Side-chain edits in an antibody Fv against a bacterial glutaredoxin

Target, glutaredoxin from a Planctomycetota bacterium: MRRMSKQQKTPVRMYSIPYCPFCVGAKQMLDELQIQYEDIDISGEPDRRAFTAQILPGHYSAPLILIGDEPIGGYDELRALHGGGELLPRIFEDA

Starting Fv: VH: EVQLVESGGGLVQPGGSLRLSCAASGYTFTSYVMNWVRQAPGKGLEWVGWILTGDGITTYAADFKRRFTFSLDTSKSTAYLQMNSLRAEDTAVYYCAKMSHNSSDDPEEEHVWGQGTLVTVSS VL: DIQMTQSPSSLSASVGDRVTITCSASQDVSQDLNWYQQKPGKAPKVLIYFADYLQSGVPSRFSGSGSGTDFTLTISSLQPEDFATYYCQQDWSDPETFGQGTKVEIK

In silico complex, binder last:
Amino acid sequence: MRRMSKQQKTPVRMYSIPYCPFCVGAKQMLDELQIQYEDIDISGEPDRRAFTAQILPGHYSAPLILIGDEPIGGYDELRALHGGGELLPRIFEDA
Amino acid sequence: EVQLVESGGGLVQPGGSLRLSCAASGYTFTSYVMNWVRQAPGKGLEWVGWILTGDGITTYAADFKRRFTFSLDTSKSTAYLQMNSLRAEDTAVYYCAKMSHNSSDDPEEEHVWGQGTLVTVSS
Amino acid sequence: DIQMTQSPSSLSASVGDRVTITCSASQDVSQDLNWYQQKPGKAPKVLIYFADYLQSGVPSRFSGSGSGTDFTLTISSLQPEDFATYYCQQDWSDPETFGQGTKVEIK
């Protein structure tokens, strides 16, 4: 039995739209970092701006990313967390 | 003030190559999508593709996918369009455009076009 | 590919008229629809983005409406500087596509 040194402890969700360049970027980054996430397509929402703003006040665009129950924002916020060394510790257990 | 300045257009023979530049200023270059759009003389607007300036992810319209390549120099806040195997029908004014997918009133989220650079492909 | 069809292709109008230009998408584009004004020899200028958001510095006589497949640009009282060609564009799906344009001329 192989023991994994890093296991994902925190679920990640992304509200996304097909063909959105920032959604494409966020998905690629999460895949490269081997972060599992639930991709929730909001293409069918009648008021997309209101939908995201109910989850994160002031956020009117895709993607909208959550780490656990905490909405962090979009692709720029995801990149900032990673660049600051905060993203992986929030998602993976220490070895 | 957000500004985009295209350059590098000119006269080129069929089969030739040309590199266009798009120098950006007045906003966070790596946080947005850069689109390339062209307009043949007397014609409408045609999307060439986009590049995500933070990580270099690209998408091209099918007609350009094998002949055109986007690239970046983020230290100069500049996007490039490399055009190869040029044809007479590629004659157009080429624009770069910063486009936002956010519906906020933030000035950095405004859509901005450059003034364009003319490429003429002729024998 | 999503086809964008503008109507009319051209129109003649007088200063002060209310002008309506329509844009129909062959598929649902949600609210990801922009409107541009272009004068001869100039780059397009953004008027409306995300279907109904007015670009900063654009006069309030311009407005956009619609969602899904049917969109409208309205000029409530046409001014001399509004004689131009107008384009719609969807940025919902790759390839992004433009309408064929609507030329607004002085009567």

Binder residues carry H: or L: for the heavy or light chain, each numbered sequentially; target residues have no prefix. The heavy chain covers a hydrophobic patch at Pro21 and Phe22 and reaches the helix bearing Tyr75, Asp76 and Arg79. The light chain meets loop residues Ile17, Tyr19 and Ser43, and the helical pair Arg48 and Arg49. All structures and effects here come from a model's assessment of the predicted interface, not from measurement.

The first variant combines H:W50D, H:G54R and H:N102Q. Originally H:Trp50 rests on Pro21, while H:Gly54 grazes Arg79 and H:Asn102 grazes Ser61. The variant is predicted to bind worse. The Fv docks differently, with H:Arg54 reaching Leu56 and Glu77, H:Gln102 hydrogen-bonding to Ser61, and H:Asp50 making no lasting contact. Lost aromatic cover on Pro21 may contribute.

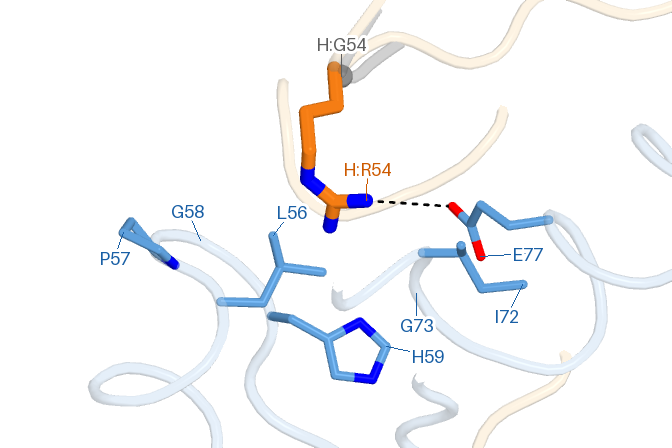
H:G54R near Leu56 and Glu77, with the old binder overlaid on the new pose (old side chain gray, new orange, target blue). Each close-up shows one of several predicted models, with close polar atoms joined by dashes; the discussion ignores those that don't recur across predictions.

Again from the start, H:V33M, L:D32E and L:W92Y alter a valine on Pro21 and Phe22, an aspartate salt-bridged to Arg48, and a tryptophan against Ile17 and Ser43. Predicted affinity falls sharply. The model cannot place the Fv reliably, so contacts cannot identify the cause.

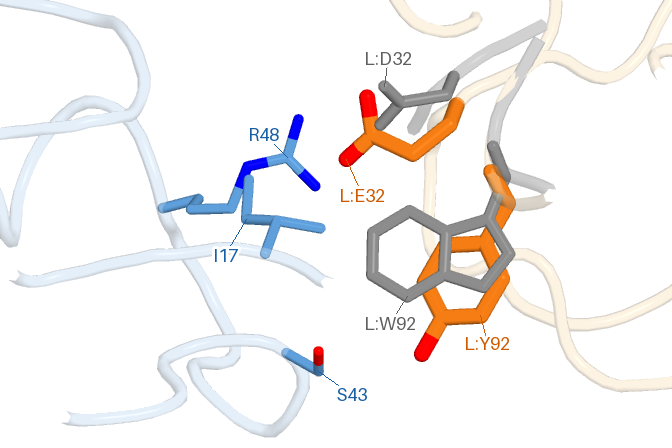
L:W92Y and L:D32E near Ile17, Ser43 and Arg48, overlaid on the earlier pose.

H:S31G, L:D52E and L:S93V replace, respectively, a hydrogen-bond partner of Asp76, a residue without steady contact, and a serine against Tyr19. Predicted affinity is essentially unchanged, and the starting design stays. The Asp76 bond and the packing of L:Phe50 on Arg48 disappear, while L:Val93 still meets Tyr19, suggesting that the bond contributes little.

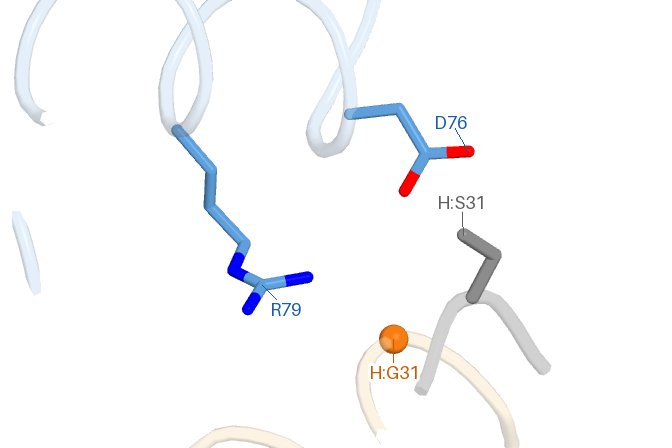
H:S31G beside Asp76 and Arg79.

L:F50W enlarges a CDR-L2 ring lying against Arg48 and Arg49. It is predicted to bind about as well and is not kept. Tryptophan contacts Arg49, Tyr60 and Ser61 and adds a backbone hydrogen bond with Arg49, but leaving Arg48 may offset these gains.

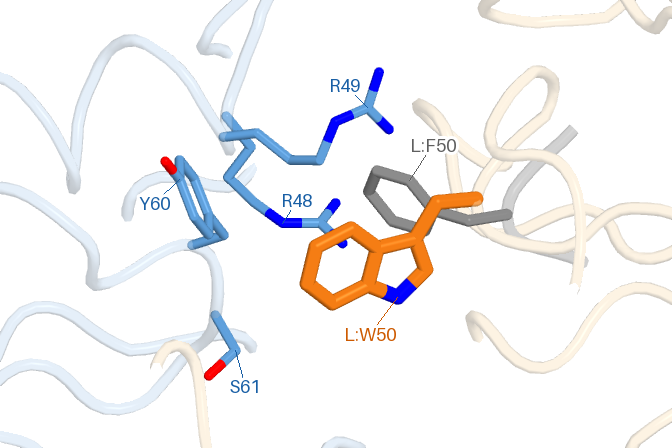
L:F50W among Arg48, Arg49, Tyr60 and Ser61.

In CDR-L1, L:S30Y replaces a serine hydrogen-bonded to Arg48. Predicted affinity rises, making this the best design so far. The tyrosine lies on Ser43 and Gly44, and backbone hydrogen bonds appear between H:Gly54 and Arg79 and between L:Gln31 and Pro46. Glycine leaves the target's backbone exposed, which plausibly suits a flat ring.

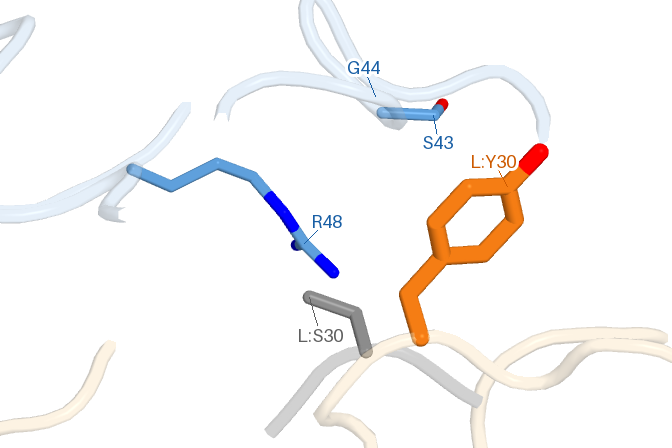
L:S30Y beside Ser43, Gly44 and Arg48.

On that background, H:L52Y changes a CDR-H2 leucine seated on Pro21 and Phe22. The variant is expected to be a much weaker binder. Tyrosine keeps Phe22 and hydrogen-bonds to Asp76, and CDR-H3 gains contacts, but H:Val33 leaves Pro21, H:Ile57 leaves Gln28 and H:Gly54 loses its bond. The larger ring probably pushes its neighbors out of place.

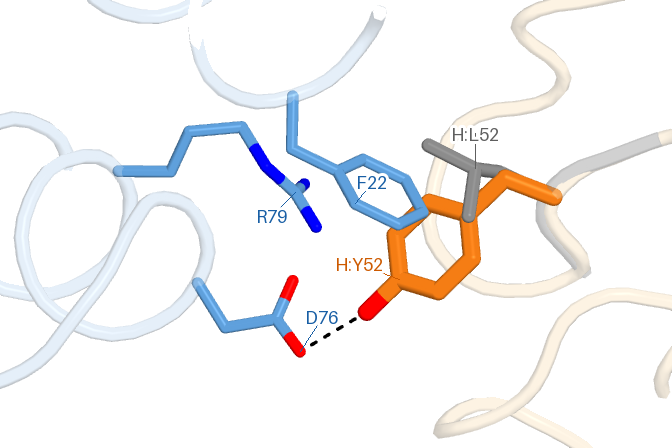
H:L52Y near Phe22 and Asp76, with the old binder overlaid on the new pose.

H:L52K gives the same leucine's place on Pro21 and Phe22 to lysine. This is predicted to impair binding severely. No reliable docking emerges, perhaps because a charge is costly to bury against nonpolar residues.

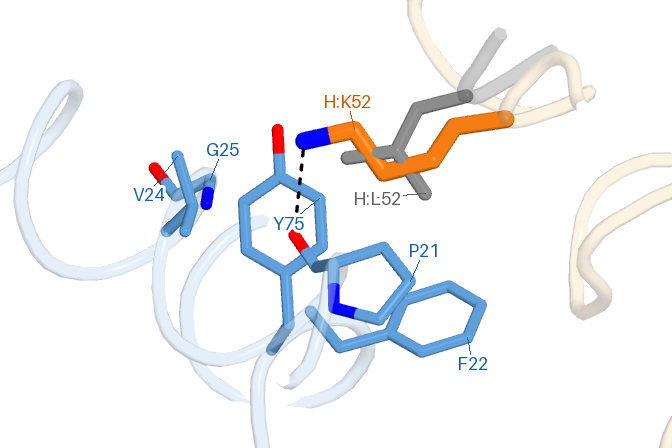
H:L52K near Pro21, Phe22 and Tyr75.

H:S31A removes the hydroxyl from a CDR-H1 serine that now only brushes Phe22 and Asp76. Predicted affinity holds level, and serine stays. Alanine still skims Phe22, although L:Phe50 slips off Arg49. As with glycine here, the hydroxyl appears dispensable.

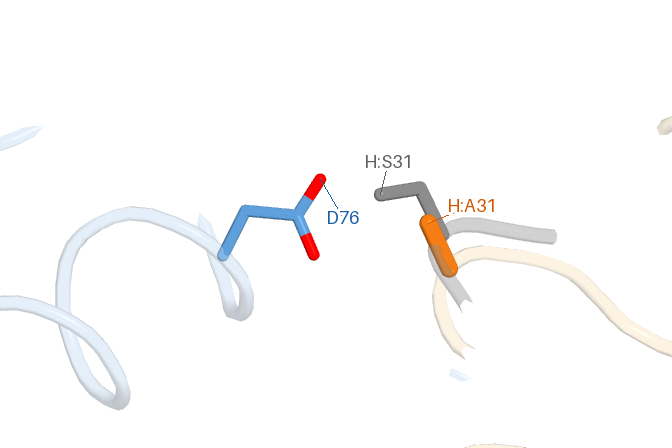
H:S31A beside Asp76.

L:Y30N exchanges the ring on Ser43 and Gly44 for a small amide. Predicted affinity is lower. Asparagine only grazes Ser43 and Glu45, and L:Gln31 loses its bond to Pro46. The amide seems too small to cover this loop.

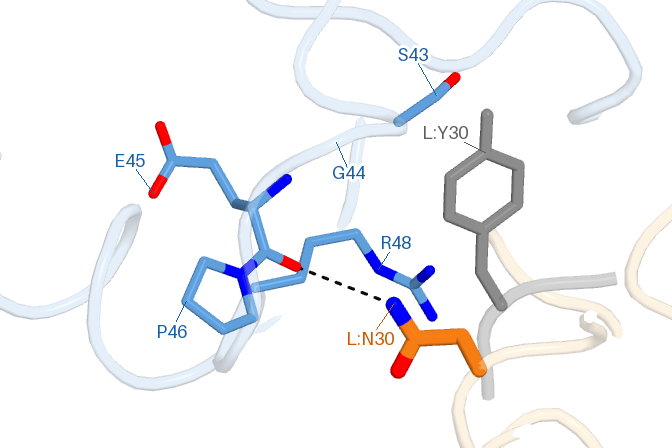
L:Y30N near Ser43, Gly44 and Glu45.

H:L52Y, H:G54D and H:S104Y together change the leucine on Pro21 and Phe22, the glycine bonded to Arg79, and a serine lightly touching Arg49. The combination is predicted to bind far worse and has no dependable placement. H:L52Y, similarly damaging alone, could suffice to explain this.

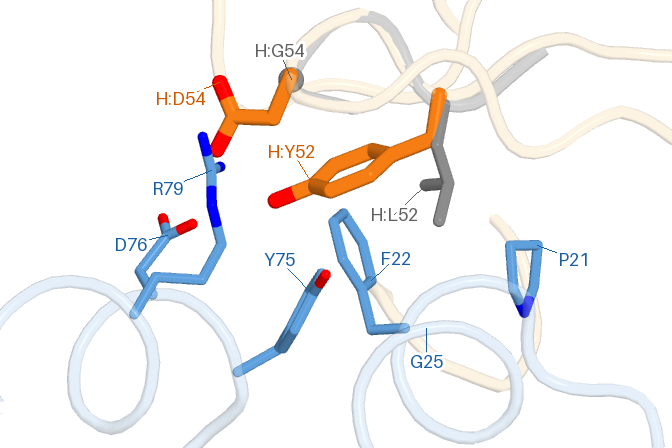
H:L52Y and H:G54D near Pro21, Phe22 and Arg79, overlaid on the earlier pose.

L:Y30L puts a branched aliphatic side chain where tyrosine covers Ser43 and Gly44. Predicted affinity falls. Leucine holds only Ser43, and the L:Gln31 bond to Pro46 is lost, so hydrophobicity alone apparently cannot replace the ring.

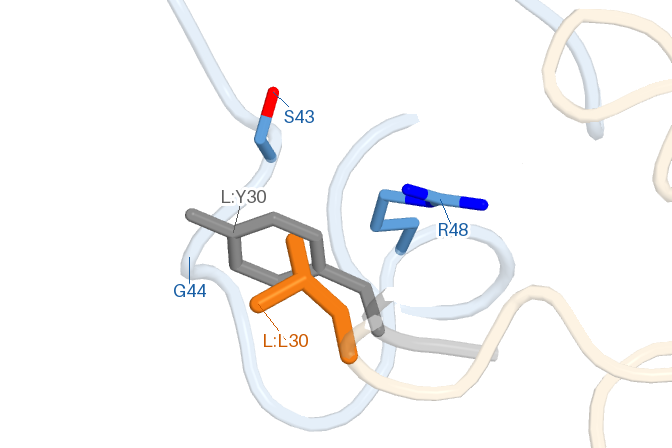
L:Y30L beside Ser43 and Gly44.

In CDR-L3, L:W92L shrinks a tryptophan that now sits loosely by Ile17, Pro18, Tyr19 and Ser43. The edit is predicted to improve binding and joins L:S30Y in the best design so far. Leucine only skims Ile17, Tyr19, Ser43 and Arg48, so the contacts do not explain the gain. The L:Gln31 bond to Pro46 disappears here too, suggesting that it is not essential.

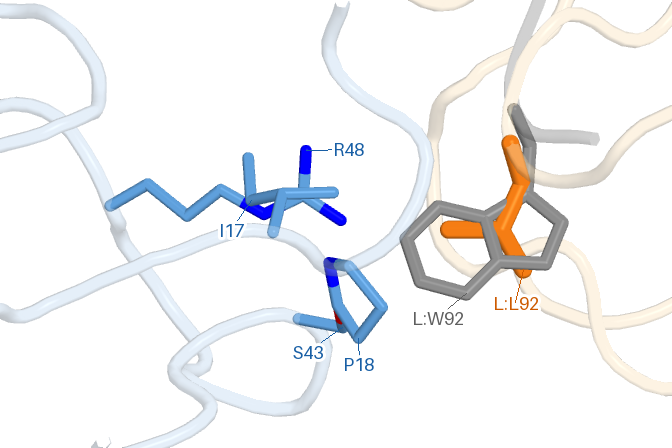
L:W92L among Ile17, Pro18, Ser43 and Arg48.

H:E109Y replaces a CDR-H3 glutamate that has no persistent target contact. Predicted affinity stays about the same, and the edit is dropped. Tyrosine also finds no partner, which likely explains the indifference.

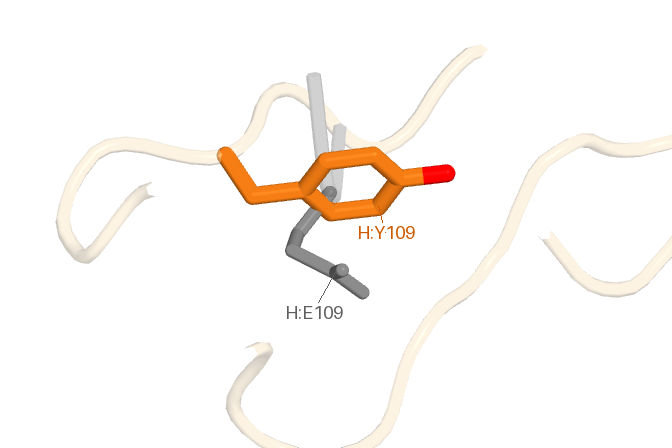
H:E109Y, with no target residue close enough to draw.

L:Y30R substitutes a long, charged side chain for the tyrosine on Ser43 and Gly44. The variant is expected to be a weaker binder. Arginine lies against Gly44 and hydrogen-bonds to its backbone, but this apparently does not repay the lost packing on Ser43.

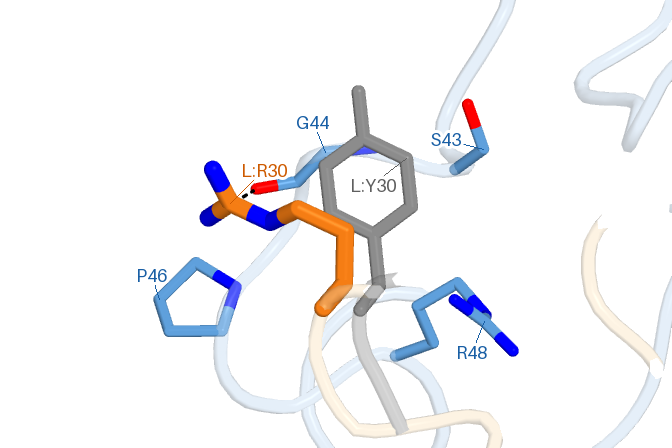
L:Y30R near Ser43, Gly44 and Pro46.

H:S103P, L:Y30R and L:L92F alter a serine against Arg49, the tyrosine on Ser43 and Gly44, and the leucine loosely bordering Ile17 and Ser43. Together they are predicted to impair binding. Proline keeps Arg49, phenylalanine settles on Ile17 and Ser43, and arginine contacts Ser43 and bonds to its backbone. Since L:Y30R is unfavorable alone, it may account for the decline.

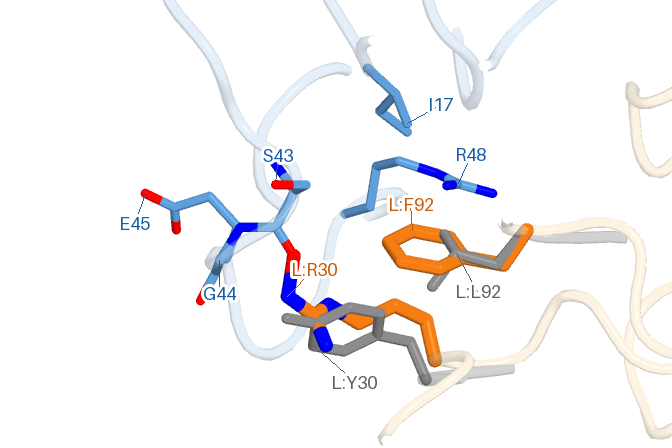
L:Y30R and L:L92F near Ile17, Ser43 and Gly44, with the old binder overlaid on the new pose.

L:F50W returns in the design carrying L:Tyr30 and L:Leu92, where the phenylalanine rests on Arg48. There is no clear change in predicted affinity, and phenylalanine remains. Tryptophan now merely brushes Arg49, so the exact packing of this ring seems to matter little.

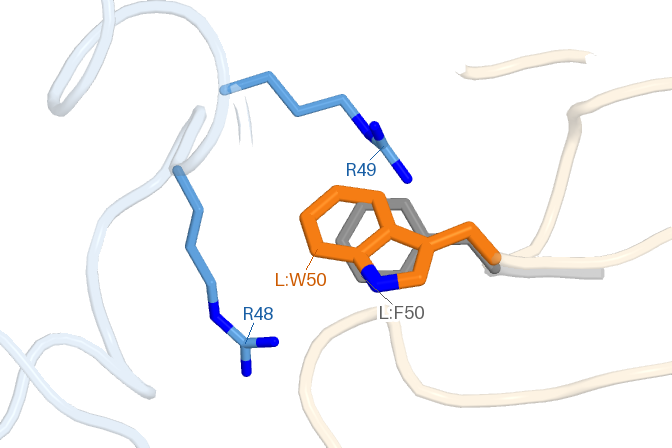
L:F50W beside Arg48 and Arg49.

H:D55S, H:S103G and L:D94K change an aspartate that touches and hydrogen-bonds to Tyr75, the serine against Arg49, and an aspartate on Tyr19. Predicted affinity is higher, and all three enter the best design so far. H:Ser55 scarcely reaches Tyr75, H:Gly103 forms a backbone hydrogen bond with Arg49, and L:Lys94 stays on Tyr19. Elsewhere H:Asn102 gains Ile17, while L:Ser93 leaves Tyr19. Glycine may let CDR-H3 settle closer, and lysine's long chain may suit an aromatic face, but no edit is isolated.

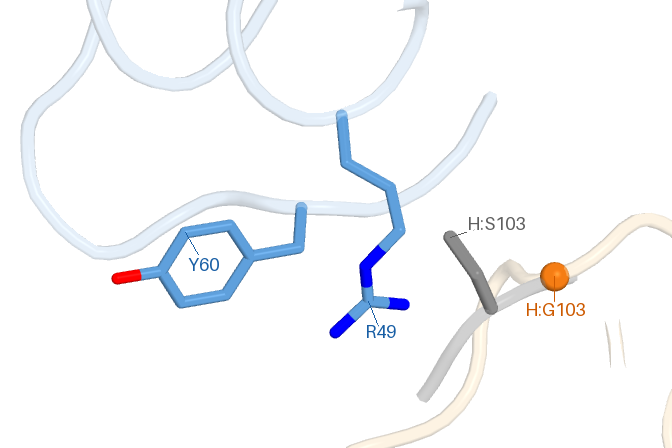
H:S103G near Arg49 and Tyr60.

H:E108R, H:E109Y and L:A51T then change three residues lacking steady target contacts. The variant is predicted to bind comparably and is not adopted. H:Arg108 forms a salt bridge with Glu77, H:Tyr109 meets Phe22 and bonds to Asp76, and H:Ser31 engages Tyr75 and Asp76, while L:Thr51 stays unengaged. Why these added contacts bring no gain is unclear.

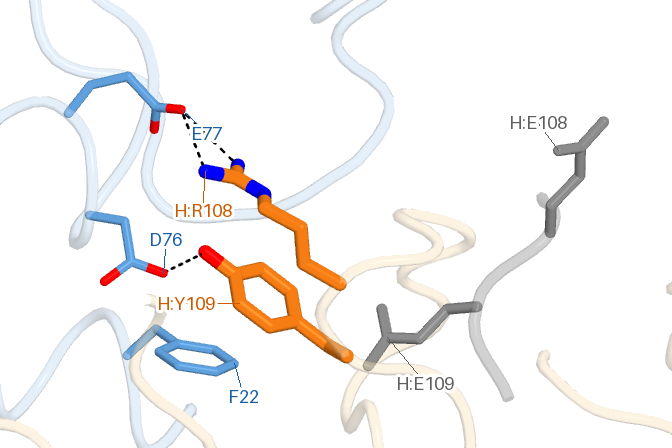
H:E109Y and H:E108R near Phe22, Asp76 and Glu77, with the old binder overlaid on the new pose.

The best design overall carries H:D55S, H:S103G, L:S30Y, L:W92L and L:D94K. It is predicted to bind far better than the start, with a confidently modelled interface.

Final Fv: VH: EVQLVESGGGLVQPGGSLRLSCAASGYTFTSYVMNWVRQAPGKGLEWVGWILTGSGITTYAADFKRRFTFSLDTSKSTAYLQMNSLRAEDTAVYYCAKMSHNGSDDPEEEHVWGQGTLVTVSS VL: DIQMTQSPSSLSASVGDRVTITCSASQDVYQDLNWYQQKPGKAPKVLIYFADYLQSGVPSRFSGSGSGTDFTLTISSLQPEDFATYYCQQDLSKPETFGQGTKVEIK

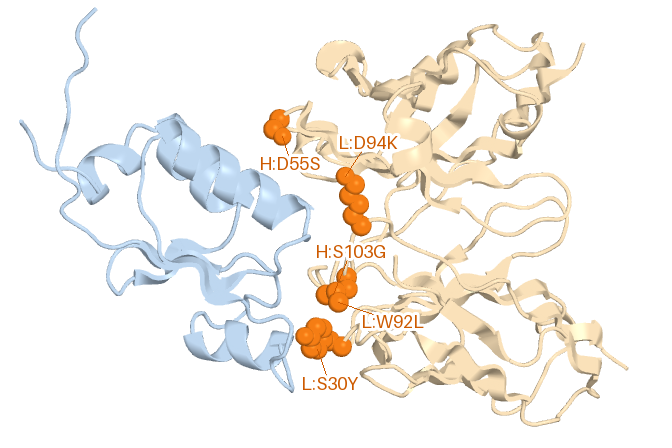
The final complex, with the target pale blue, the binder pale orange and side chains that differ from the start as orange spheres.

The predictions favor a largely nonpolar cover over Pro21 and Phe22, supplied by H:Val33, H:Trp50, H:Leu52 and H:His101, with leucine strongly preferred to tyrosine or lysine at H:52. On Ser43 and Gly44 they favor the flat ring of L:Tyr30 over serine, asparagine, leucine or arginine, and nearby they prefer leucine to tryptophan at L:92. Arg48 and Arg49 are met by acidic L:Asp32, aromatic L:Phe50 and L:Tyr53, and a backbone bond involving H:Gly103. That glycine, H:Ser55 and L:Lys94 on Tyr19 are supported only as a set. The models argue against adding bulk or charge over Pro21 and Phe22, and against giving up close packing merely to gain a hydrogen bond or salt bridge.